Minibinder design against Cse2/CasB from Edaphovirga cremea

The starting design was a helical minibinder of 93 residues that lay with its third and fourth helices against the target, the type I-E CRISPR-associated protein Cse2/CasB from Edaphovirga cremea. All structures and effects on binding were computed, and none was measured.

Target sequence: MKQSIDASGLLKAWNALPPGPKAELRRTAEPDDLLSIPAFYRLVQPAGWHEDLNQFERQSLLRLVFVVSTDAITNTETDISLGKALASNKERRISEMRLYQIIRSDWPNDMVQLRRVIKQVGPTLRWSRLVRQLTYWNTQSKRRLLEDFVLGLHKEKKD

Starting design: HHHHYRREFRRFRRIILRLARRRARRAGPEERRALRRFIRFLHTPEGHAFLERFFEQFRNHVRHDPNMSPAEEEELLEEVMGSMFQLYVAEHQ

The predicted pose of the binder on its target:
């Protein structure tokens, strides 16, 4: 029995890729396009990609790579979730309505739109929080994403 | 070692079942029926294997966040249960 996926090192592995492979992965239009790119498999093999992954595990790694290939994510040790990070960049911040529409969308459009938002915002966040958010991509985690965003707007006003 | 693992797994299973039942009580009729089928499935040998796969994933997330509060752990377990239910529905249509 193969071990579960572990994407803890995925951002570091992405940052270590040469420009060519990065550009190929970035040019994808939707998550399933990654499956046709050899560099995708080199990137996710250390995270536990193998032929017997279930749909949840496959989609988790597809979501993570699709988002990380924006080249717009900065890791911090501060415990900042994706929702908080999307709220904190006043210059490039998205609207609540835009985020609400994304979390109501289905695969693959939710990820297509989220990737665009992440590229626009260039969030600084804790990598482990993003891994959690995109590994468990469902009603509960989407509600948490929206909640963190709205609460993050409140904190930005106090600053 | 095996004692700690099995004890942790039983606790995980107990919490997942509790969360699924709580969601079922609040769900509309169609979702409630699906959640009750899911809960029944979790009591089968296949359901135990399903639980164990997600338990391993859950342990990995906890290992990478050693300062997780009990409230944060409960939130993560709700997210885990949600993904388990989604996968169950997708595989048993």
């Amino acid at each position: 029995m193969k071990q579960s996926i572990d994407a803890s090192g995925l951002l570091k592995a992405w940052n270590a890729l040469p420009p060519g492979p990065k550009a190929e992965l970035r040019r994808t239009a939707e998550p399933d396009d990654l499956l046709s790119i050899p560099a995708f498999y080199r990137l996710v093999q250390p995270a536990g990609w193998h032929e017997d992954l279930n749909q949840f595990e496959r989609q988790s790694l597809l979501r993570l790579v699709f988002v990380v290939s924006t080249d717009a994510i900065t890791n911090t040790e501060t415990d900042i979730s994706l929702g908080k990070a999307l709220a904190s960049n006043k210059e490039r911040r998205i609207s609540e309505m835009r985020l609400y529409q994304i979390i109501r969308s289905d695969w693959p459009n939710d990820m297509v739109q989220l990737r665009r938002v992440i590229k626009q915002v260039g969030p600084t966040l804790r990598w482990s929080r993003l891994v959690r958010q995109l590994t468990y991509w469902n009603t509960q985690s989407k509600r948490r994403l929206l909640e963190d965003f709205v609460l993050g707007l409140h904190k930005e006003k106090k600053d | 070692h095996h004692h700690h693992y099995r004890r942790e797994f039983r606790r995980f299973r107990r919490i997942i079942l509790r969360l699924a039942r709580r969601r079922a009580r609040r769900a509309g009729p169609e979702e409630r029926r699906a959640l009750r089928r899911f809960i029944r499935f979790l009591h089968t040998p296949e359901g135990h294997a399903f639980l164990e796969r997600f338990f391993e994933q859950f342990r990995n997330h906890v290992r990478h966040d050693p300062n997780m509060s009990p409230a944060e752990e409960e939130e993560l377990l709700e997210e885990v249960m949600g993904s388990m239910f989604q996968l169950y529905v997708a595989e048993h249509q």

Along helix 3, binder Arg53 paired with target Glu57, binder Phe54 rested on target Phe56, and binder His61 met target Thr135 and Tyr136. Helix 4 ran across target Arg132, Tyr136, Asn138 and Arg144 and continued toward Asn54 and Phe56. Each round made one mutation in the incumbent, the best design up to that point.

Round 1. Binder arginine 63, in helix 3, was mutated to asparagine. The arginine had only grazed target Asp6. Engineered into the incumbent, the mutation was predicted to preserve binding. Asn63 found no lasting partner, while binder Arg53 gained a hydrogen bond to the backbone of target Asp52. The positive charge at 63 probably contributed little, and the starting design stayed in place.

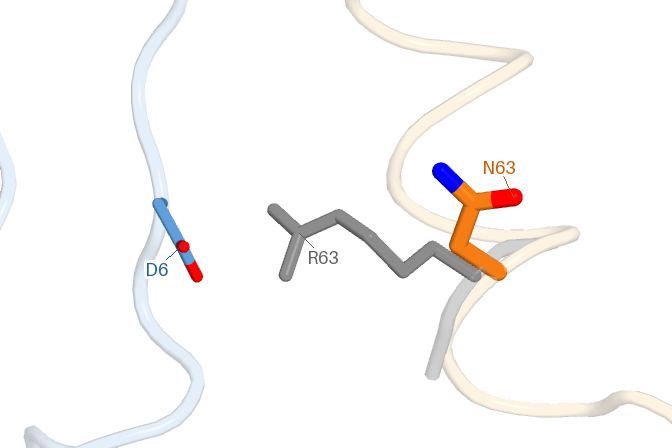
Arginine 63 to asparagine near target Asp6, with the old side chain gray, the new one orange and target residues blue. Only one of the repeated predictions is pictured each time, with dashes for its possible hydrogen bonds; the text counts only contacts that most of the models share.

Round 2. Binder glutamate 79, in helix 4, was mutated to aspartate. The glutamate had formed a salt bridge with target Arg132, leaned on Tyr136, Gln140 and Ser141, and hydrogen-bonded through its backbone to Asn138. The model indicated improved binding. Asp79 kept the contacts with target Tyr136, Ser141 and Asn138, left Gln140, and exchanged Arg132 for Arg144 as its salt-bridge partner. Elsewhere, binder Arg53 engaged target Glu57 more closely and bonded to the Asp52 backbone, and binder Gln57 settled against target Ile5. Aspartate, one carbon shorter, may have placed its negative charge more comfortably than glutamate had. This design became the incumbent.

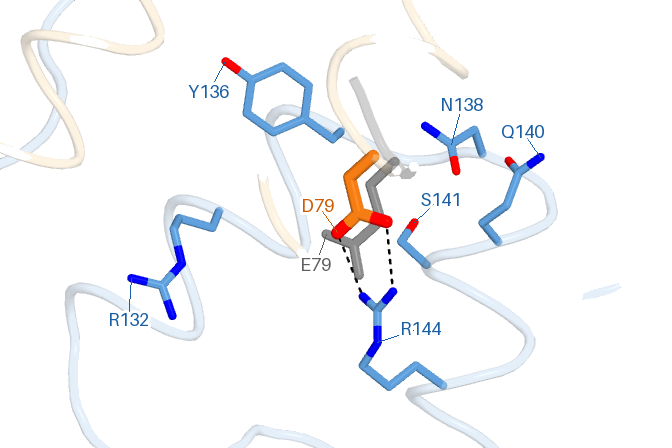
Glutamate 79 to aspartate, with target Arg132, Tyr136, Asn138, Gln140, Ser141 and Arg144.

Round 3. Binder aspartate 79 was mutated to glycine, removing the side chain that touched target Tyr136 and Ser141 and paired with Arg144. The mutation weakened the predicted interaction. Gly79 retained only the backbone hydrogen bond to target Asn138, and a new bond from binder Gln57 to target Tyr136 did not make up the difference. The likely costs were the emptied space at the interface and glycine's tendency to destabilize a helix. Asp79 was retained.

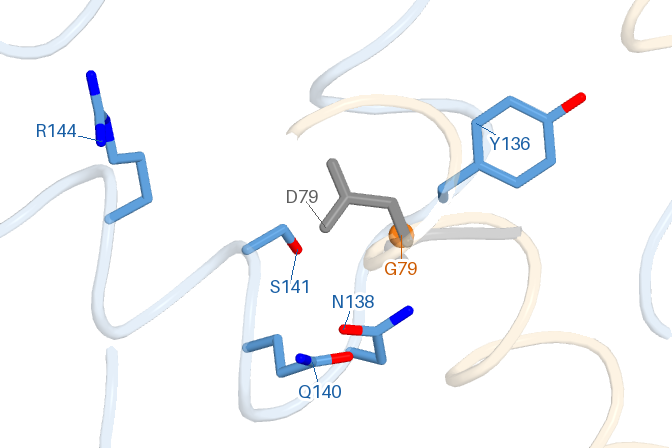
Aspartate 79 to glycine, with target Tyr136, Asn138, Gln140, Ser141 and Arg144.

Round 4. Binder glutamine 86, in helix 4, was mutated to glutamate. In the incumbent it had lightly brushed target Trp137, Asn138 and Thr139. Predicted affinity was maintained. Glu86 lay against target Asn138 and hydrogen-bonded to the Thr139 backbone, while binder Leu87 lost touch with target Asn54. A polar side chain of similar shape apparently served as well, charged or not. The incumbent stood.

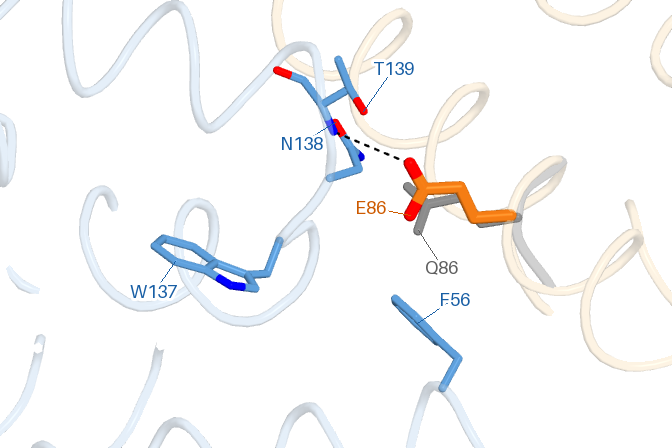
Glutamine 86 to glutamate, with target Phe56, Trp137, Asn138 and Thr139.

Round 5. Binder alanine 90, late in helix 4 and in faint contact with target Gln55, was mutated to valine. The computed verdict on binding was neutral. Val90 reached Gln55 no better, which suggested that the position was too peripheral for a little extra hydrophobic bulk to matter. The mutation was not kept.

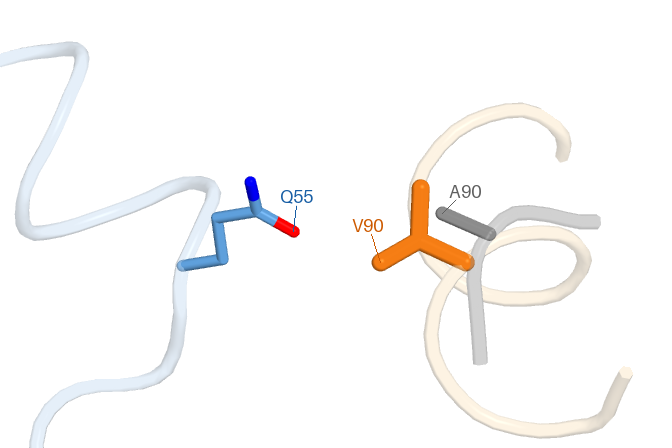
Alanine 90 to valine beside target Gln55.

Round 6. Binder glycine 82, in helix 4, was mutated to asparagine. The glycine had just skimmed target Asn138. The prediction showed no real change from the incumbent. Asn82 rested against target Gln140 and hydrogen-bonded to it, while binder Asp79 lost its contact with target Ser141. The new bond may have done little more than replace bonds to water. Gly82 remained.

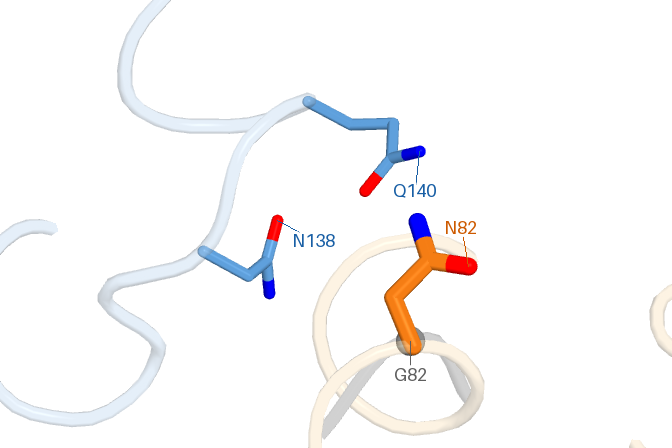
Glycine 82 to asparagine, with target Asn138 and Gln140.

Round 7. Binder glutamine 86, with its light contacts to target Trp137, Asn138 and Thr139, was mutated to leucine. Placed in the incumbent, the mutation was predicted to loosen binding greatly. The binder moved to a different position on the target, and Leu86 had no stable partner. Binder Arg53 lost its bond to the target Asp52 backbone and its packing against Glu57, and binder Leu87 left target Asn54. Since glutamate had been tolerated, this site probably favored a group able to hydrogen-bond, although the glutamine's slight contacts did not account for so large a loss. The mutation was discarded.

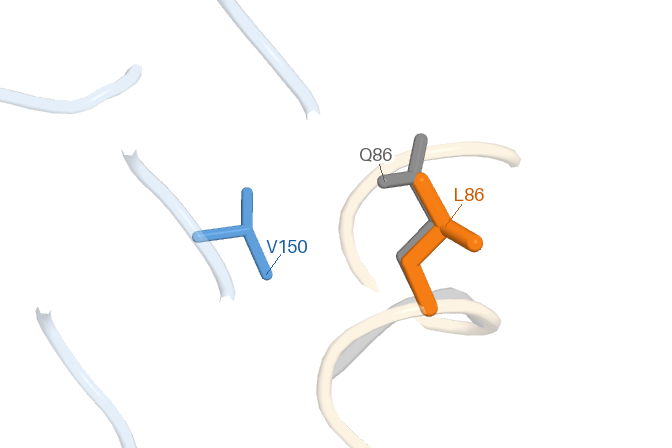
Glutamine 86 to leucine, with the earlier binder superimposed on the new pose and target Val150 drawn.

Round 8. Binder glutamate 78, in helix 4 and at the limit of contact with target Gln140, was mutated to phenylalanine. The model reported essentially unaltered binding. The ring lay against Gln140, and binder Gln57 gained a hydrogen bond to target Tyr136. A polar neighbor such as glutamine presumably offered the ring little hydrophobic burial. The incumbent was unchanged.

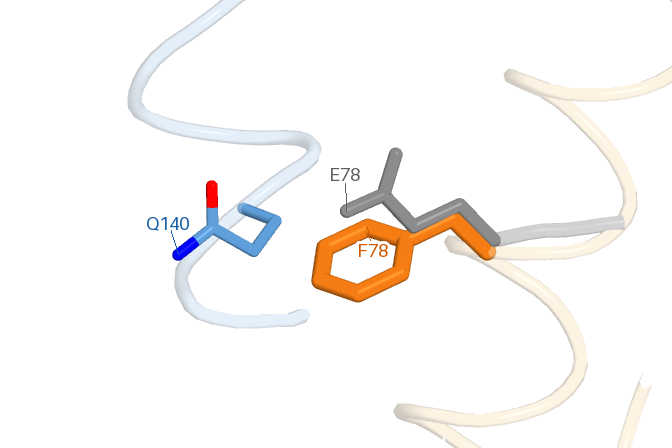
Glutamate 78 to phenylalanine beside target Gln140.

Round 9. Binder leucine 87, in helix 4, was mutated to valine. The leucine had nestled against target Asn54 and Phe56. The mutation left the predicted interaction much as it was. Val87 held on to Phe56 but fell short of Asn54. Binder Asn60 gained a hydrogen bond to the target Ile5 backbone, and binder Arg53 lost its packing against target Glu57. Hydrophobic contact with Phe56 seemed to be enough at this position. Leu87 stayed.

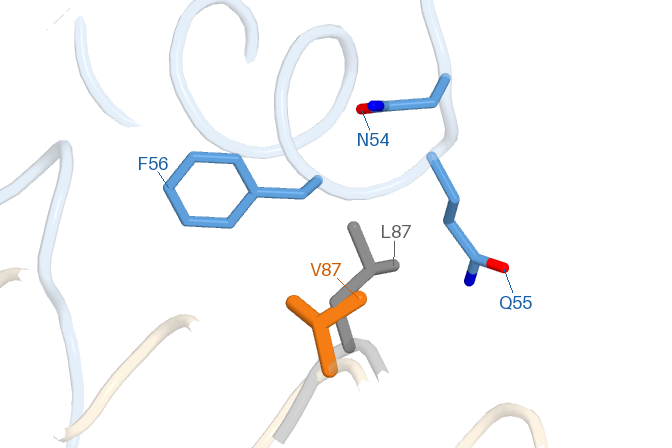
Leucine 87 to valine, with target Asn54, Gln55 and Phe56.

Round 10. Binder glutamine 57, in helix 3, was mutated to isoleucine. The glutamine had touched target Ile5 and hydrogen-bonded to its backbone. Predicted affinity increased relative to the incumbent. Ile57 packed against target Ile5 and Glu57. Binder Asn60 moved its hydrogen bond from target Ser4 to the Ile5 backbone and came against Asp6, and binder His61 made contact with target Thr135. The likely benefit was a hydrophobic side chain beside the hydrophobic Ile5, with Asn60 satisfying the backbone in the glutamine's place. This design, carrying Asp79 and Ile57, became the incumbent.

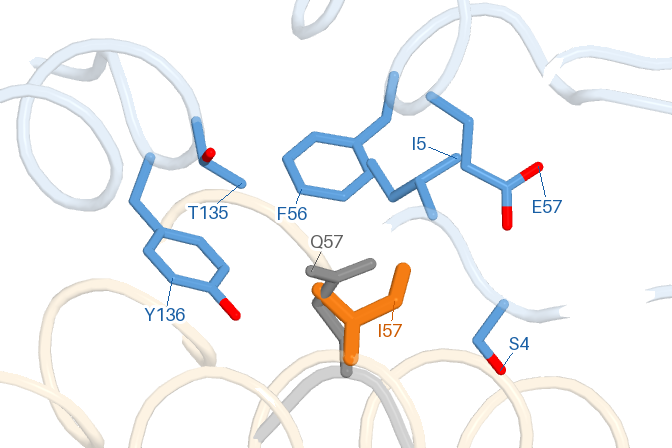
Glutamine 57 to isoleucine, with target Ser4, Ile5, Phe56, Glu57, Thr135 and Tyr136.

Round 11. Binder valine 80, which sat in helix 4 against target Tyr136, was mutated to alanine. On predicted binding, the verdict was neutral. Ala80 still reached the tyrosine, although binder His61 lost its hydrogen bond to that residue and binder Ile57 drew away from target Glu57. A methyl group was apparently sufficient so close to the ring. Val80 was retained.

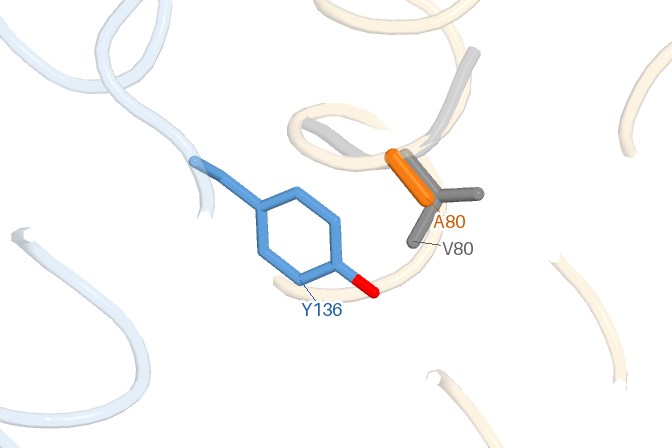
Valine 80 to alanine beside target Tyr136.

Round 12. Binder leucine 87, in contact with target Asn54 and Phe56, was mutated to tyrosine. Modelled binding came out level with the incumbent. Tyr87 covered both residues and extended to target Gln55, while binder Ile57 lost contact with target Glu57. Valine, leucine and tyrosine all reached Phe56, suggesting that this contact counted for more than side-chain size. The mutation was not carried forward.

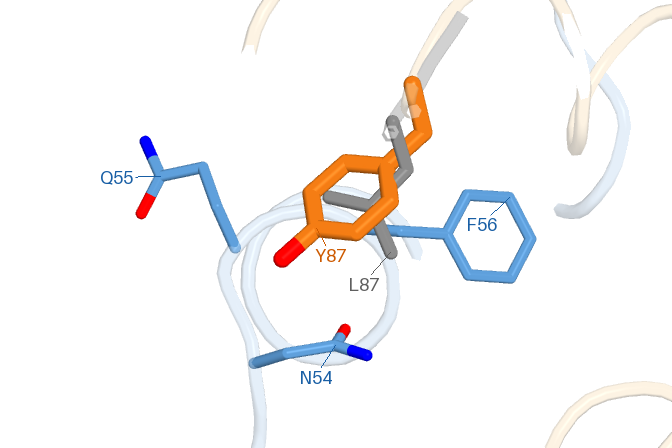
Leucine 87 to tyrosine, with target Asn54, Gln55 and Phe56.

Round 13. Binder aspartate 79 was mutated to glutamine. The aspartate had touched target Tyr136 and Ser141, paired with Arg144 and bonded through its backbone to Asn138. Introduced into the incumbent, the mutation was predicted to preserve binding. Gln79 kept the backbone bond and lay against target Gln140 and Ser141, without the salt bridge or the Tyr136 contact. Binder Glu75 also lost its packing against target Arg144. A salt bridge from position 79 therefore looked dispensable, provided a polar side chain filled the site. Asp79 stayed.

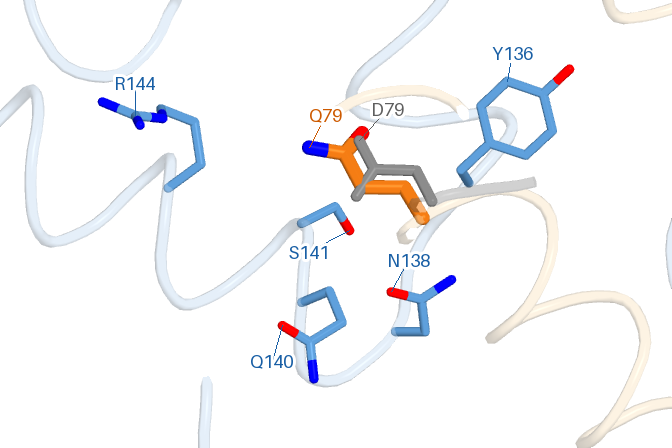
Aspartate 79 to glutamine, with target Tyr136, Asn138, Gln140, Ser141 and Arg144.

Round 14. Binder alanine 90, marginally in contact with target Gln55, was mutated to glutamine. The model showed no appreciable effect on binding. The longer, polar side chain still only brushed Gln55, as valine had, consistent with a position at the rim of the interface. The incumbent stood.

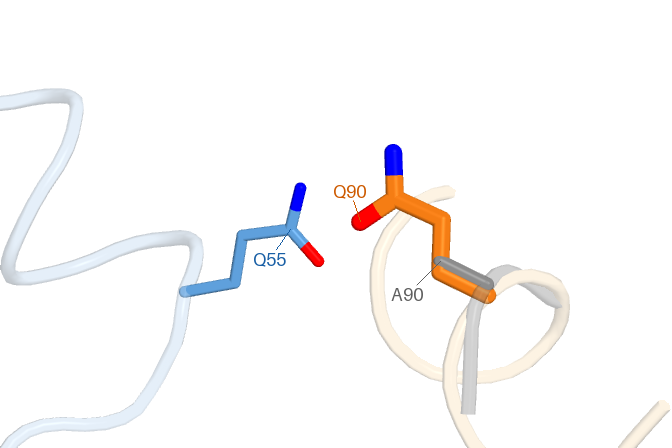
Alanine 90 to glutamine beside target Gln55.

Round 15. Binder histidine 1, in the loop at the N-terminus, was mutated to serine. It had made no persistent contact with the target. The mutation left the predicted interaction alone. Ser1 made no such contact either, and the position was presumably too remote to matter. His1 remained.

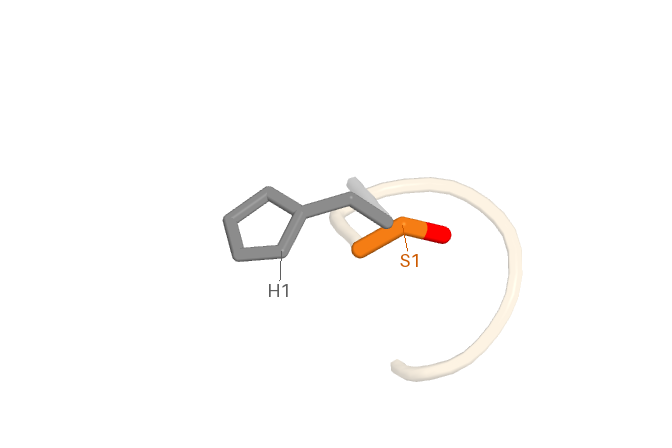
Histidine 1 to serine, with no target residue near enough to be drawn.

Round 16. Binder glycine 82, which lay just within reach of target Asn138, was mutated to valine. Computed affinity held at about the incumbent's level. Val82 pressed against Asn138, and binder Ile57 lost contact with target Glu57. As with asparagine, there was room for a side chain, but filling it seemed to bring no net benefit. The mutation was not kept.

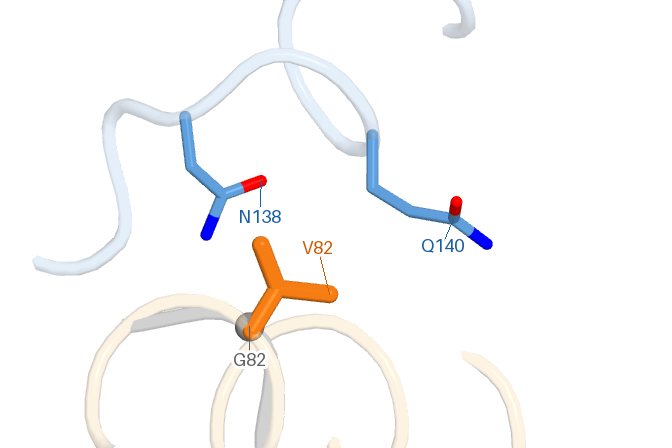
Glycine 82 to valine, with target Asn138 and Gln140.

The best design was that of round 10, which combined glutamate 79 to aspartate with glutamine 57 to isoleucine. It was predicted to bind far better than the starting design, and its interface was modelled with confidence.

Final design: HHHHYRREFRRFRRIILRLARRRARRAGPEERRALRRFIRFLHTPEGHAFLERFFEIFRNHVRHDPNMSPAEEEELLEDVMGSMFQLYVAEHQ

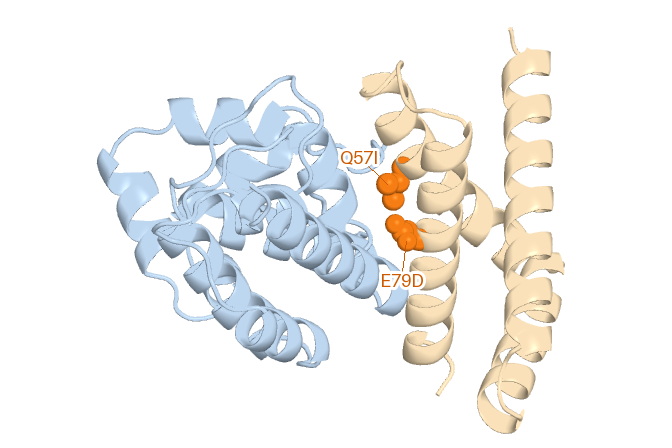
The whole final complex, with the target pale blue, the binder pale orange and the side chains that differ from the start as orange spheres.

For this target, the predictions favored a hydrophobic side chain at binder position 57, against target Ile5, with binder Asn60 bonding to the Ile5 backbone. At binder position 79, near target Asn138 and Ser141, they favored aspartate, with glutamine about as good. Binder position 86 appeared to need a polar residue such as glutamine or glutamate. Binder positions 80 and 87 accepted different sizes of side chain, all of which kept nonpolar contact with target Tyr136 and Phe56, respectively.

The rest of the modelled interface was not tested by mutation. Binder Phe54 and Ser83 lay against target Phe56, and binder His61 and Leu76 against target Arg132 and Tyr136. Binder Arg53, Asp65 and Glu75 formed salt bridges with target Glu57, with Arg126 and Arg132, and with Arg144, respectively.

The predictions argued against glycine at binder position 79 and, most strongly, against leucine at 86. They gave no reward for the substitutions tried at binder positions 1, 63, 78, 82 and 90, even where these added a contact at the edge of the site.